# Mutational analysis of a minibinder against an Azospirillum ParA family protein

The target was a ParA family protein from Azospirillum.

Target sequence: MTLKVQRVRSPILTIRSGPPVITIALASNKGGCAKTTMACALATDLALDGLRASILDCDPNQHAAAFGRRADLPGFSIVPNVGEESVIGEIRNARSGCDFLILDLPGVASRLTILGIGKAAFVIVPCQQSAPDLRDALRTNHQIDETGDIGNRVIGRAMLWTRVPSGFESRVARQIRSDGETRMPTFSSSLMERTAYKEMLLTGVPPRVSDPDGAAAANIQAIKSELLRRLAELDAAVRTEALA

Starting minibinder sequence: KNKQKFQYLIDKLYALLIIFLRYAEEDPNSDEIEEFIDILQDILDEMFTDEEDRKEFRELLKEFLEKASNNPNGPEIFVEFFFKLMKKLEKLL

All structures and outcomes described here are computational predictions, and none has been checked by experiment.

## Q4N/R22W/F83Y

Q4N/R22W/F83Y gave a large predicted loss against the starting design, the initial reference. In binder helix 1, W22 gained packing against target P20 and A121 but exchanged arginine's salt bridge to target D235 for a hydrogen bond. N4 lost a hydrogen bond to the target backbone at P212, while Y83 in helix 4 bonded to that backbone at A236 and A237. The missing charge pair may have outweighed these additions.

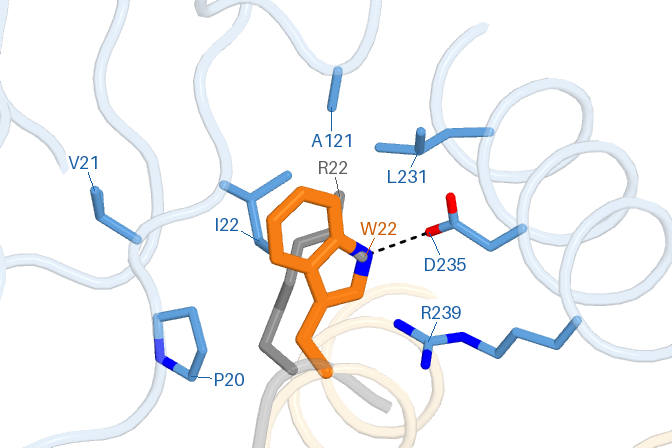
R22W near target P20, I22 and D235, with the old side chain gray, the new one orange and target residues blue. The close-ups each come from a single predicted structure, whose polar contacts are dashed; the text goes by what most predictions agree on, which may be fewer bonds.

## A15V/Y23F/E76W

This variant was predicted to be very harmful. In helix 1, F23 kept tyrosine's contacts with target R16 and P19, whereas V15 retained target L51 but traded F100 for L228. W76 in helix 4 added target T240. Binder D11 and K12 also lost packing, so the branched valine may have crowded a closely seated helix.

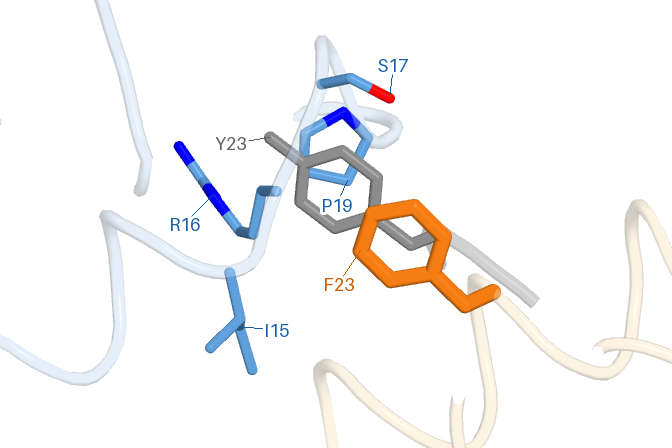
Y23F beside target R16 and P19.

## I18R/E26Y

A large predicted loss followed I18R/E26Y, both in helix 1, and the binder could no longer be placed reliably. I18 had occupied a hydrophobic patch formed by target I22, L228, L231 and A232, while E26 had paired with target R95. Burying arginine's charge in that patch was the likelier problem.

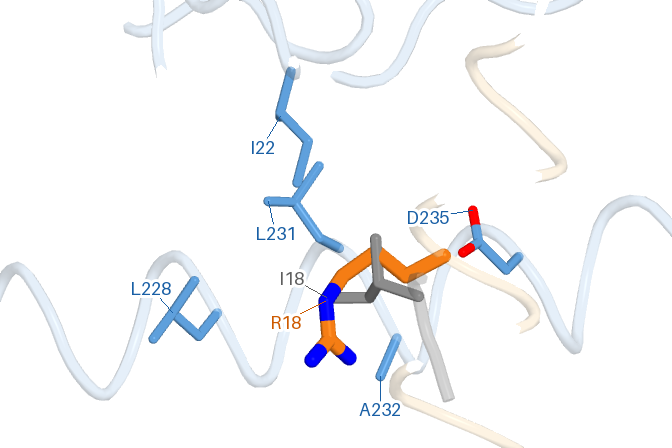
I18R among target I22, L228, L231 and A232.

## D11M/I19M/Y23R

These helix 1 mutations were predicted to be strongly harmful, leaving no dependable model of the complex. Methionine could not reproduce D11's salt bridge to target K224 and was a poor substitute in its hydrogen bond to S225. I19 had rested against target I12, I22 and D99, and Y23 against target R16, which might repel an incoming arginine.

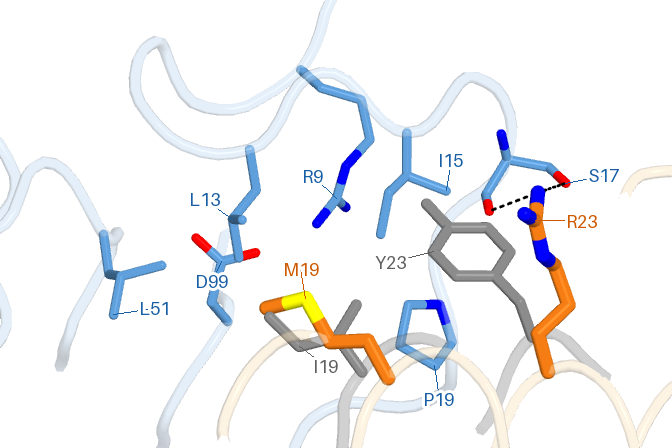
I19M and Y23R with target P19, L51 and D99.

## L21E/E26F

L21E/E26F, in helix 1, was predicted to be harmful. L21 had lain against target D235 and R239, and glutamate brought a presumably unfavorable negative charge next to D235. F26 made no stable contact, giving up the salt bridge to target R95 and the packing on P19 and P20. The binder also shifted.

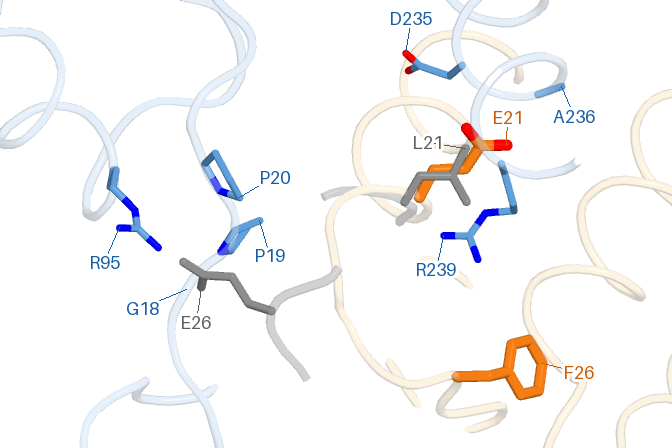
L21E and E26F with target P19, R95, D235 and R239.

## Q7K/P75L

Q7K/P75L produced a predicted gain and became the reference. K7 in helix 1 lay against target Q221, as glutamine had. In helix 4, P75 had only grazed target R239, whereas the longer leucine packed against both R239 and L243. Binder D11 gained a hydrogen bond to target Q221, although binder Q4 lost its hydrogen bonds. Better helix 4 packing is a plausible explanation, but neither mutation was tried alone.

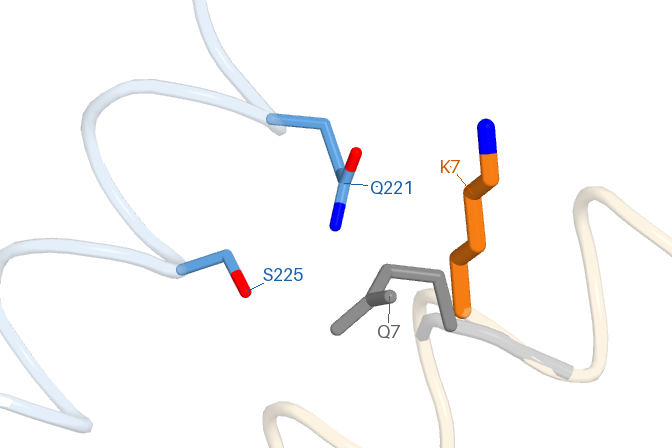
Q7K beside target Q221 and S225.

## A15K/E25D/D31E

The predicted loss from A15K/E25D/D31E was large, and no reliable binding mode emerged. E25 in helix 1 had made a backbone hydrogen bond to target R239, and D31 in helix 2 had been peripheral. A15, however, had nestled against target L51, F100 and L228. As with valine earlier, the result suggested little room there, particularly for a long, charged side chain.

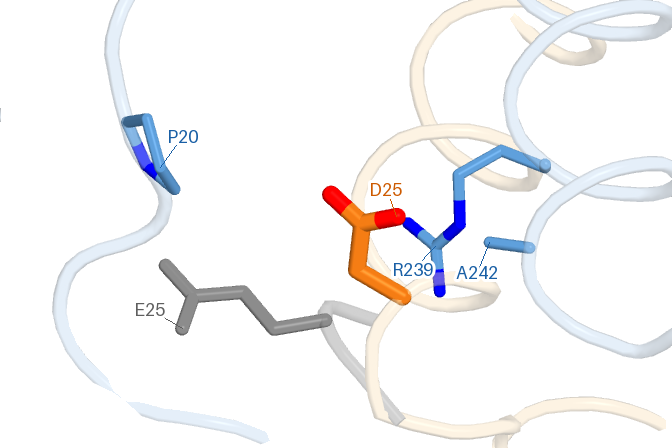
E25D near target P20 and R239, with the variant superimposed on the earlier design's pose.

## Q4M/L17Y/E32N

This combination was predicted to be helpful and was carried forward as the reference, together with Q7K/P75L. In helix 1, M4 and Y17 turned marginal contacts into packing against target Q221 and A232, respectively. N32 in helix 2 gave up a salt bridge to target R16. The binder repositioned, bringing its L16 against target L51, E25 into a salt bridge with target R239, and E34 against target L3. The benefit could reflect the new side chains, the new placement or both.

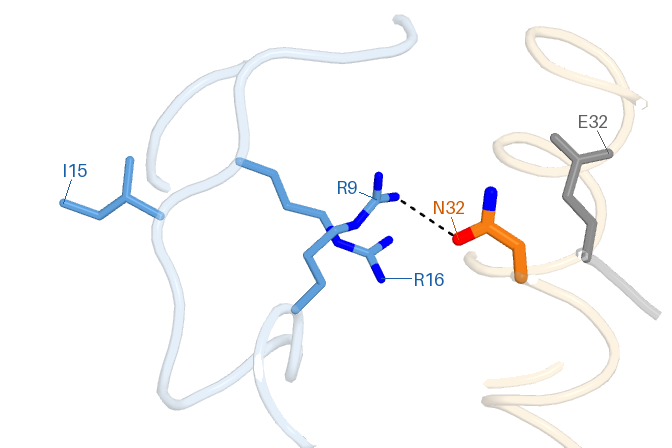
E32N near target I15 and R16.

## K7N/D38Y/E90K

K7N/D38Y/E90K brought a predicted loss. N7 in helix 1 still met target Q221, and Y38 in helix 2 gained packing on target V5. In helix 4, however, K90 abolished glutamate's salt bridge to target R229. This charge reversal may have contributed, as may a shift that drew binder A15 and L16 away from target L51.

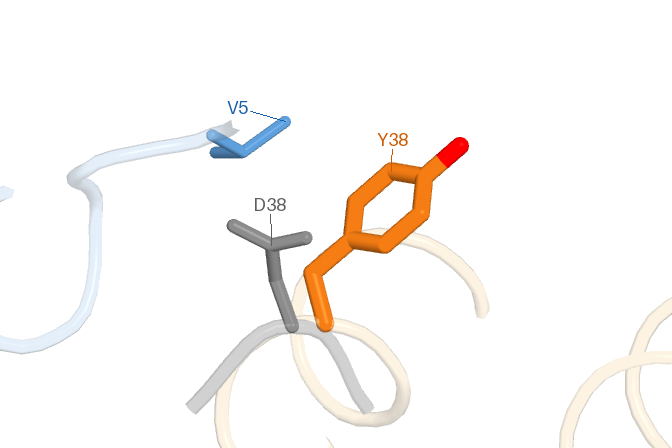
D38Y beside target V5.

## K1N/Y23N

K1N/Y23N was predicted to be harmless but no better, so the reference was retained. At the binder's N-terminus, N1 turned a marginal contact with target D213 into a backbone hydrogen bond. N23 in helix 1 lost tyrosine's packing on target R16 and P19. Either the ring contributed little, or gains elsewhere offset its removal.

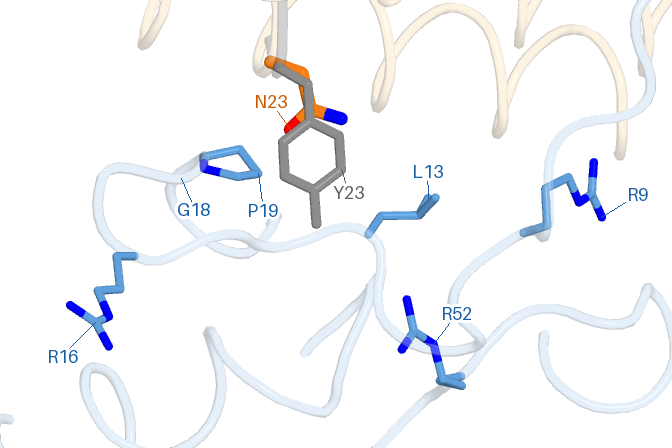
Y23N near target R16, G18 and P19.

## R22K/E26D/V79I

R22K/E26D/V79I was predicted to be harmful despite its conservative chemistry. In helix 1, K22 still touched target I22 but failed to pair with D235, suggesting that arginine's reach and geometry mattered beyond its charge. The shorter D26 largely withdrew from target P19 and P20. In helix 4, I79 gained packing on target R239 as binder L75 lost it.

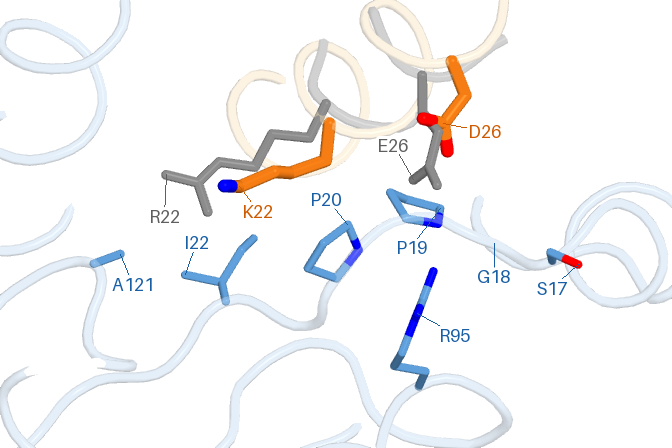
R22K and E26D with target P19, P20 and I22.

## F20W/R22E/E35L

A predicted loss accompanied F20W/R22E/E35L. In helix 1, E22 replaced the salt bridge to target D235 with a pairing of like charges, a probable cost. W20 found no lasting contact where phenylalanine had brushed target R16, and L35 in helix 2 lost a salt bridge to that same arginine.

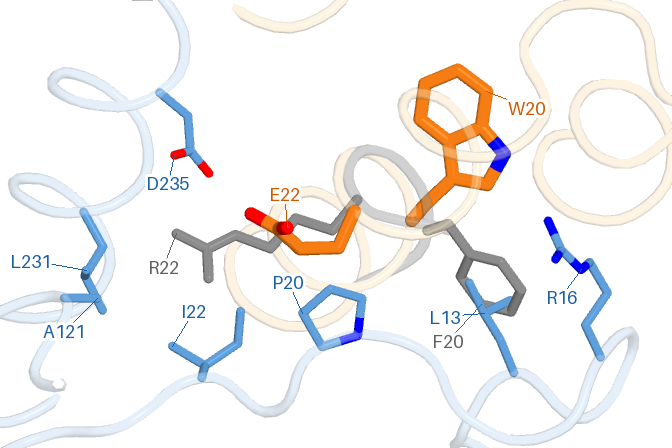
R22E and F20W with target R16, I22 and D235.

## E26N/E35K

The prediction for E26N/E35K was neutral, leaving the reference unchanged. N26 in helix 1 stayed against the target loop, touching G18 and P19 instead of P19 and P20. K35 in helix 2 lost the salt bridge to target R16. Neither negative charge therefore appeared essential.

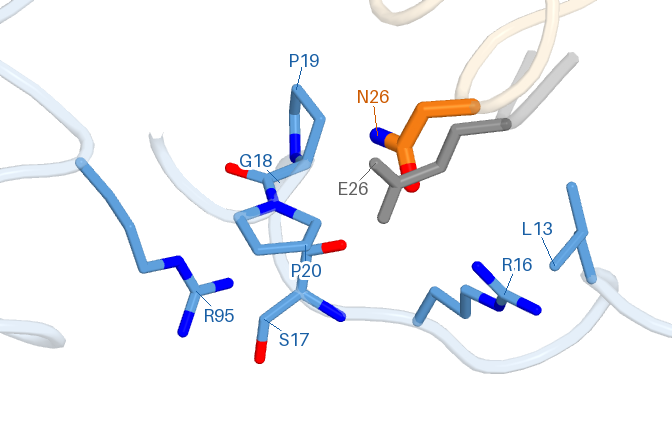
E26N beside target G18, P19 and P20.

## I10W/I19K/D31Y

This variant was predicted to be severely harmful, and its placement on the target was uncertain. I10 in helix 1 had only skimmed target R229, and D31 in helix 2 had lacked a stable partner. I19 had packed against target D99 and F100. Its replacement by methionine had also accompanied a large loss, hinting that isoleucine's compact, branched shape suited this site.

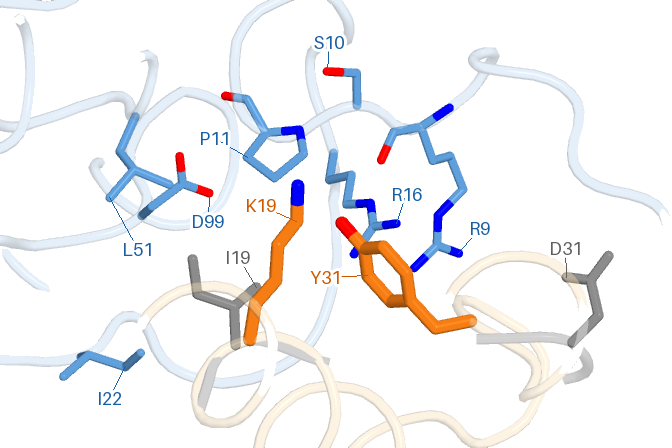
I19K and D31Y near target R16, L51 and D99, with the variant superimposed on the earlier design's pose.

## Y8R/E25G/E26D

Together, these helix 1 mutations gave a predicted loss. R8 kept tyrosine's packing on target R208 and Q221 but set a positive charge beside R208. G25 removed the salt bridge to target R239 and may have loosened the helix, while D26 lost hold of target P19 and P20. Any of these could have contributed.

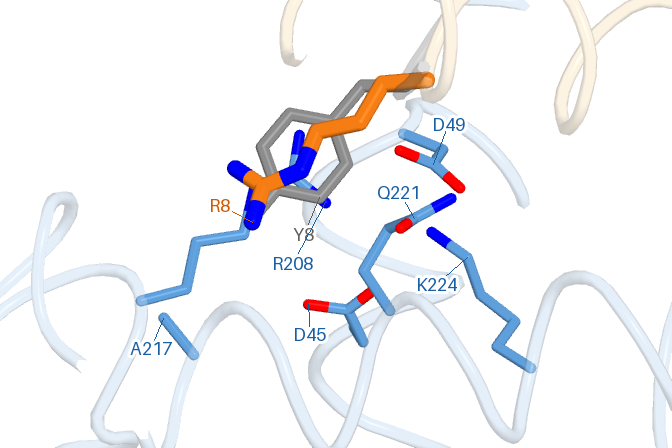
Y8R near target D49, R208 and Q221.

## I18P/E26M

I18P/E26M was predicted to be harmful. M26 preserved packing on target P19 and P20 and added G18. P18 retained target I22 but lost L228, L231 and A232. Reduced hydrophobic contact, along with proline's tendency to distort a helix, made this helix 1 position the likelier cause.

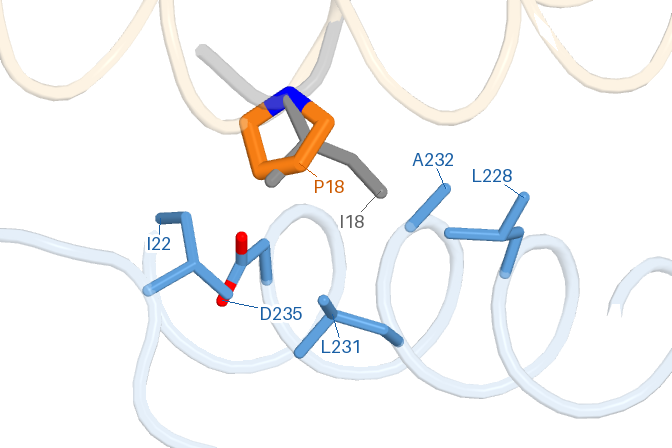
I18P facing target I22, L228, L231 and A232.

## Y23P/E26D/N32S

Y23P/E26D/N32S resulted in a predicted loss. In helix 1, P23 and D26 gave up packing on the target loop around P19, while S32 in helix 2 lost a faint contact with target R16. The binder moved, breaking the salt bridges from its R22 and E25 to target D235 and R239. Because asparagine had been tolerated at position 23, backbone distortion by proline was a more plausible cause than removal of the ring.

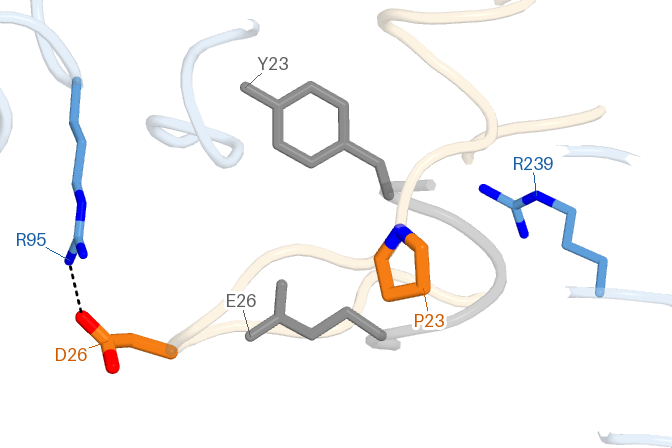
Y23P and E26D with target R95 and R239, the old binder superimposed on the new pose.

## The design carrying Q4M/Q7K/L17Y/E32N/P75L

The best design overall combined Q7K/P75L with Q4M/L17Y/E32N, a predicted gain over the start.

Final sequence: KNKMKFKYLIDKLYALYIIFLRYAEEDPNSDNIEEFIDILQDILDEMFTDEEDRKEFRELLKEFLEKASNNPNGLEIFVEFFFKLMKKLEKLL

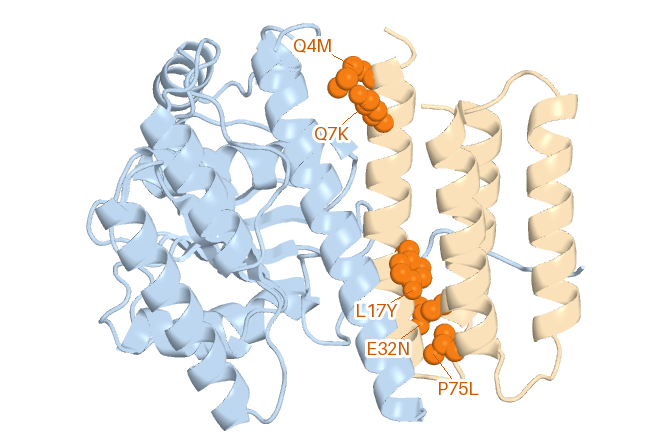
The final complex, with the target pale blue, the binder pale orange and side chains that differ from the start as orange spheres.

Because mutations were always combined, preferences at single positions remain inferences. The predictions favor an interface carried by binder helix 1, with a small residue at 15 and isoleucines at 18 and 19 against the target's hydrophobic surface around I22, L51, F100 and L228. Around this core, they favor complementary charges: binder D11, R22, E25 and E90 opposite target K224, D235, R239 and R229, respectively. Larger packing side chains at binder positions 4, 17 and 75 accompanied the gains, whereas the ring at 23 and the acids at 26, 32 and 35 appeared replaceable.

The predictions argue against charge in the hydrophobic core, bulk at binder position 15, proline within helix 1, replacement of binder R22, and like charges beside target D235 or R208.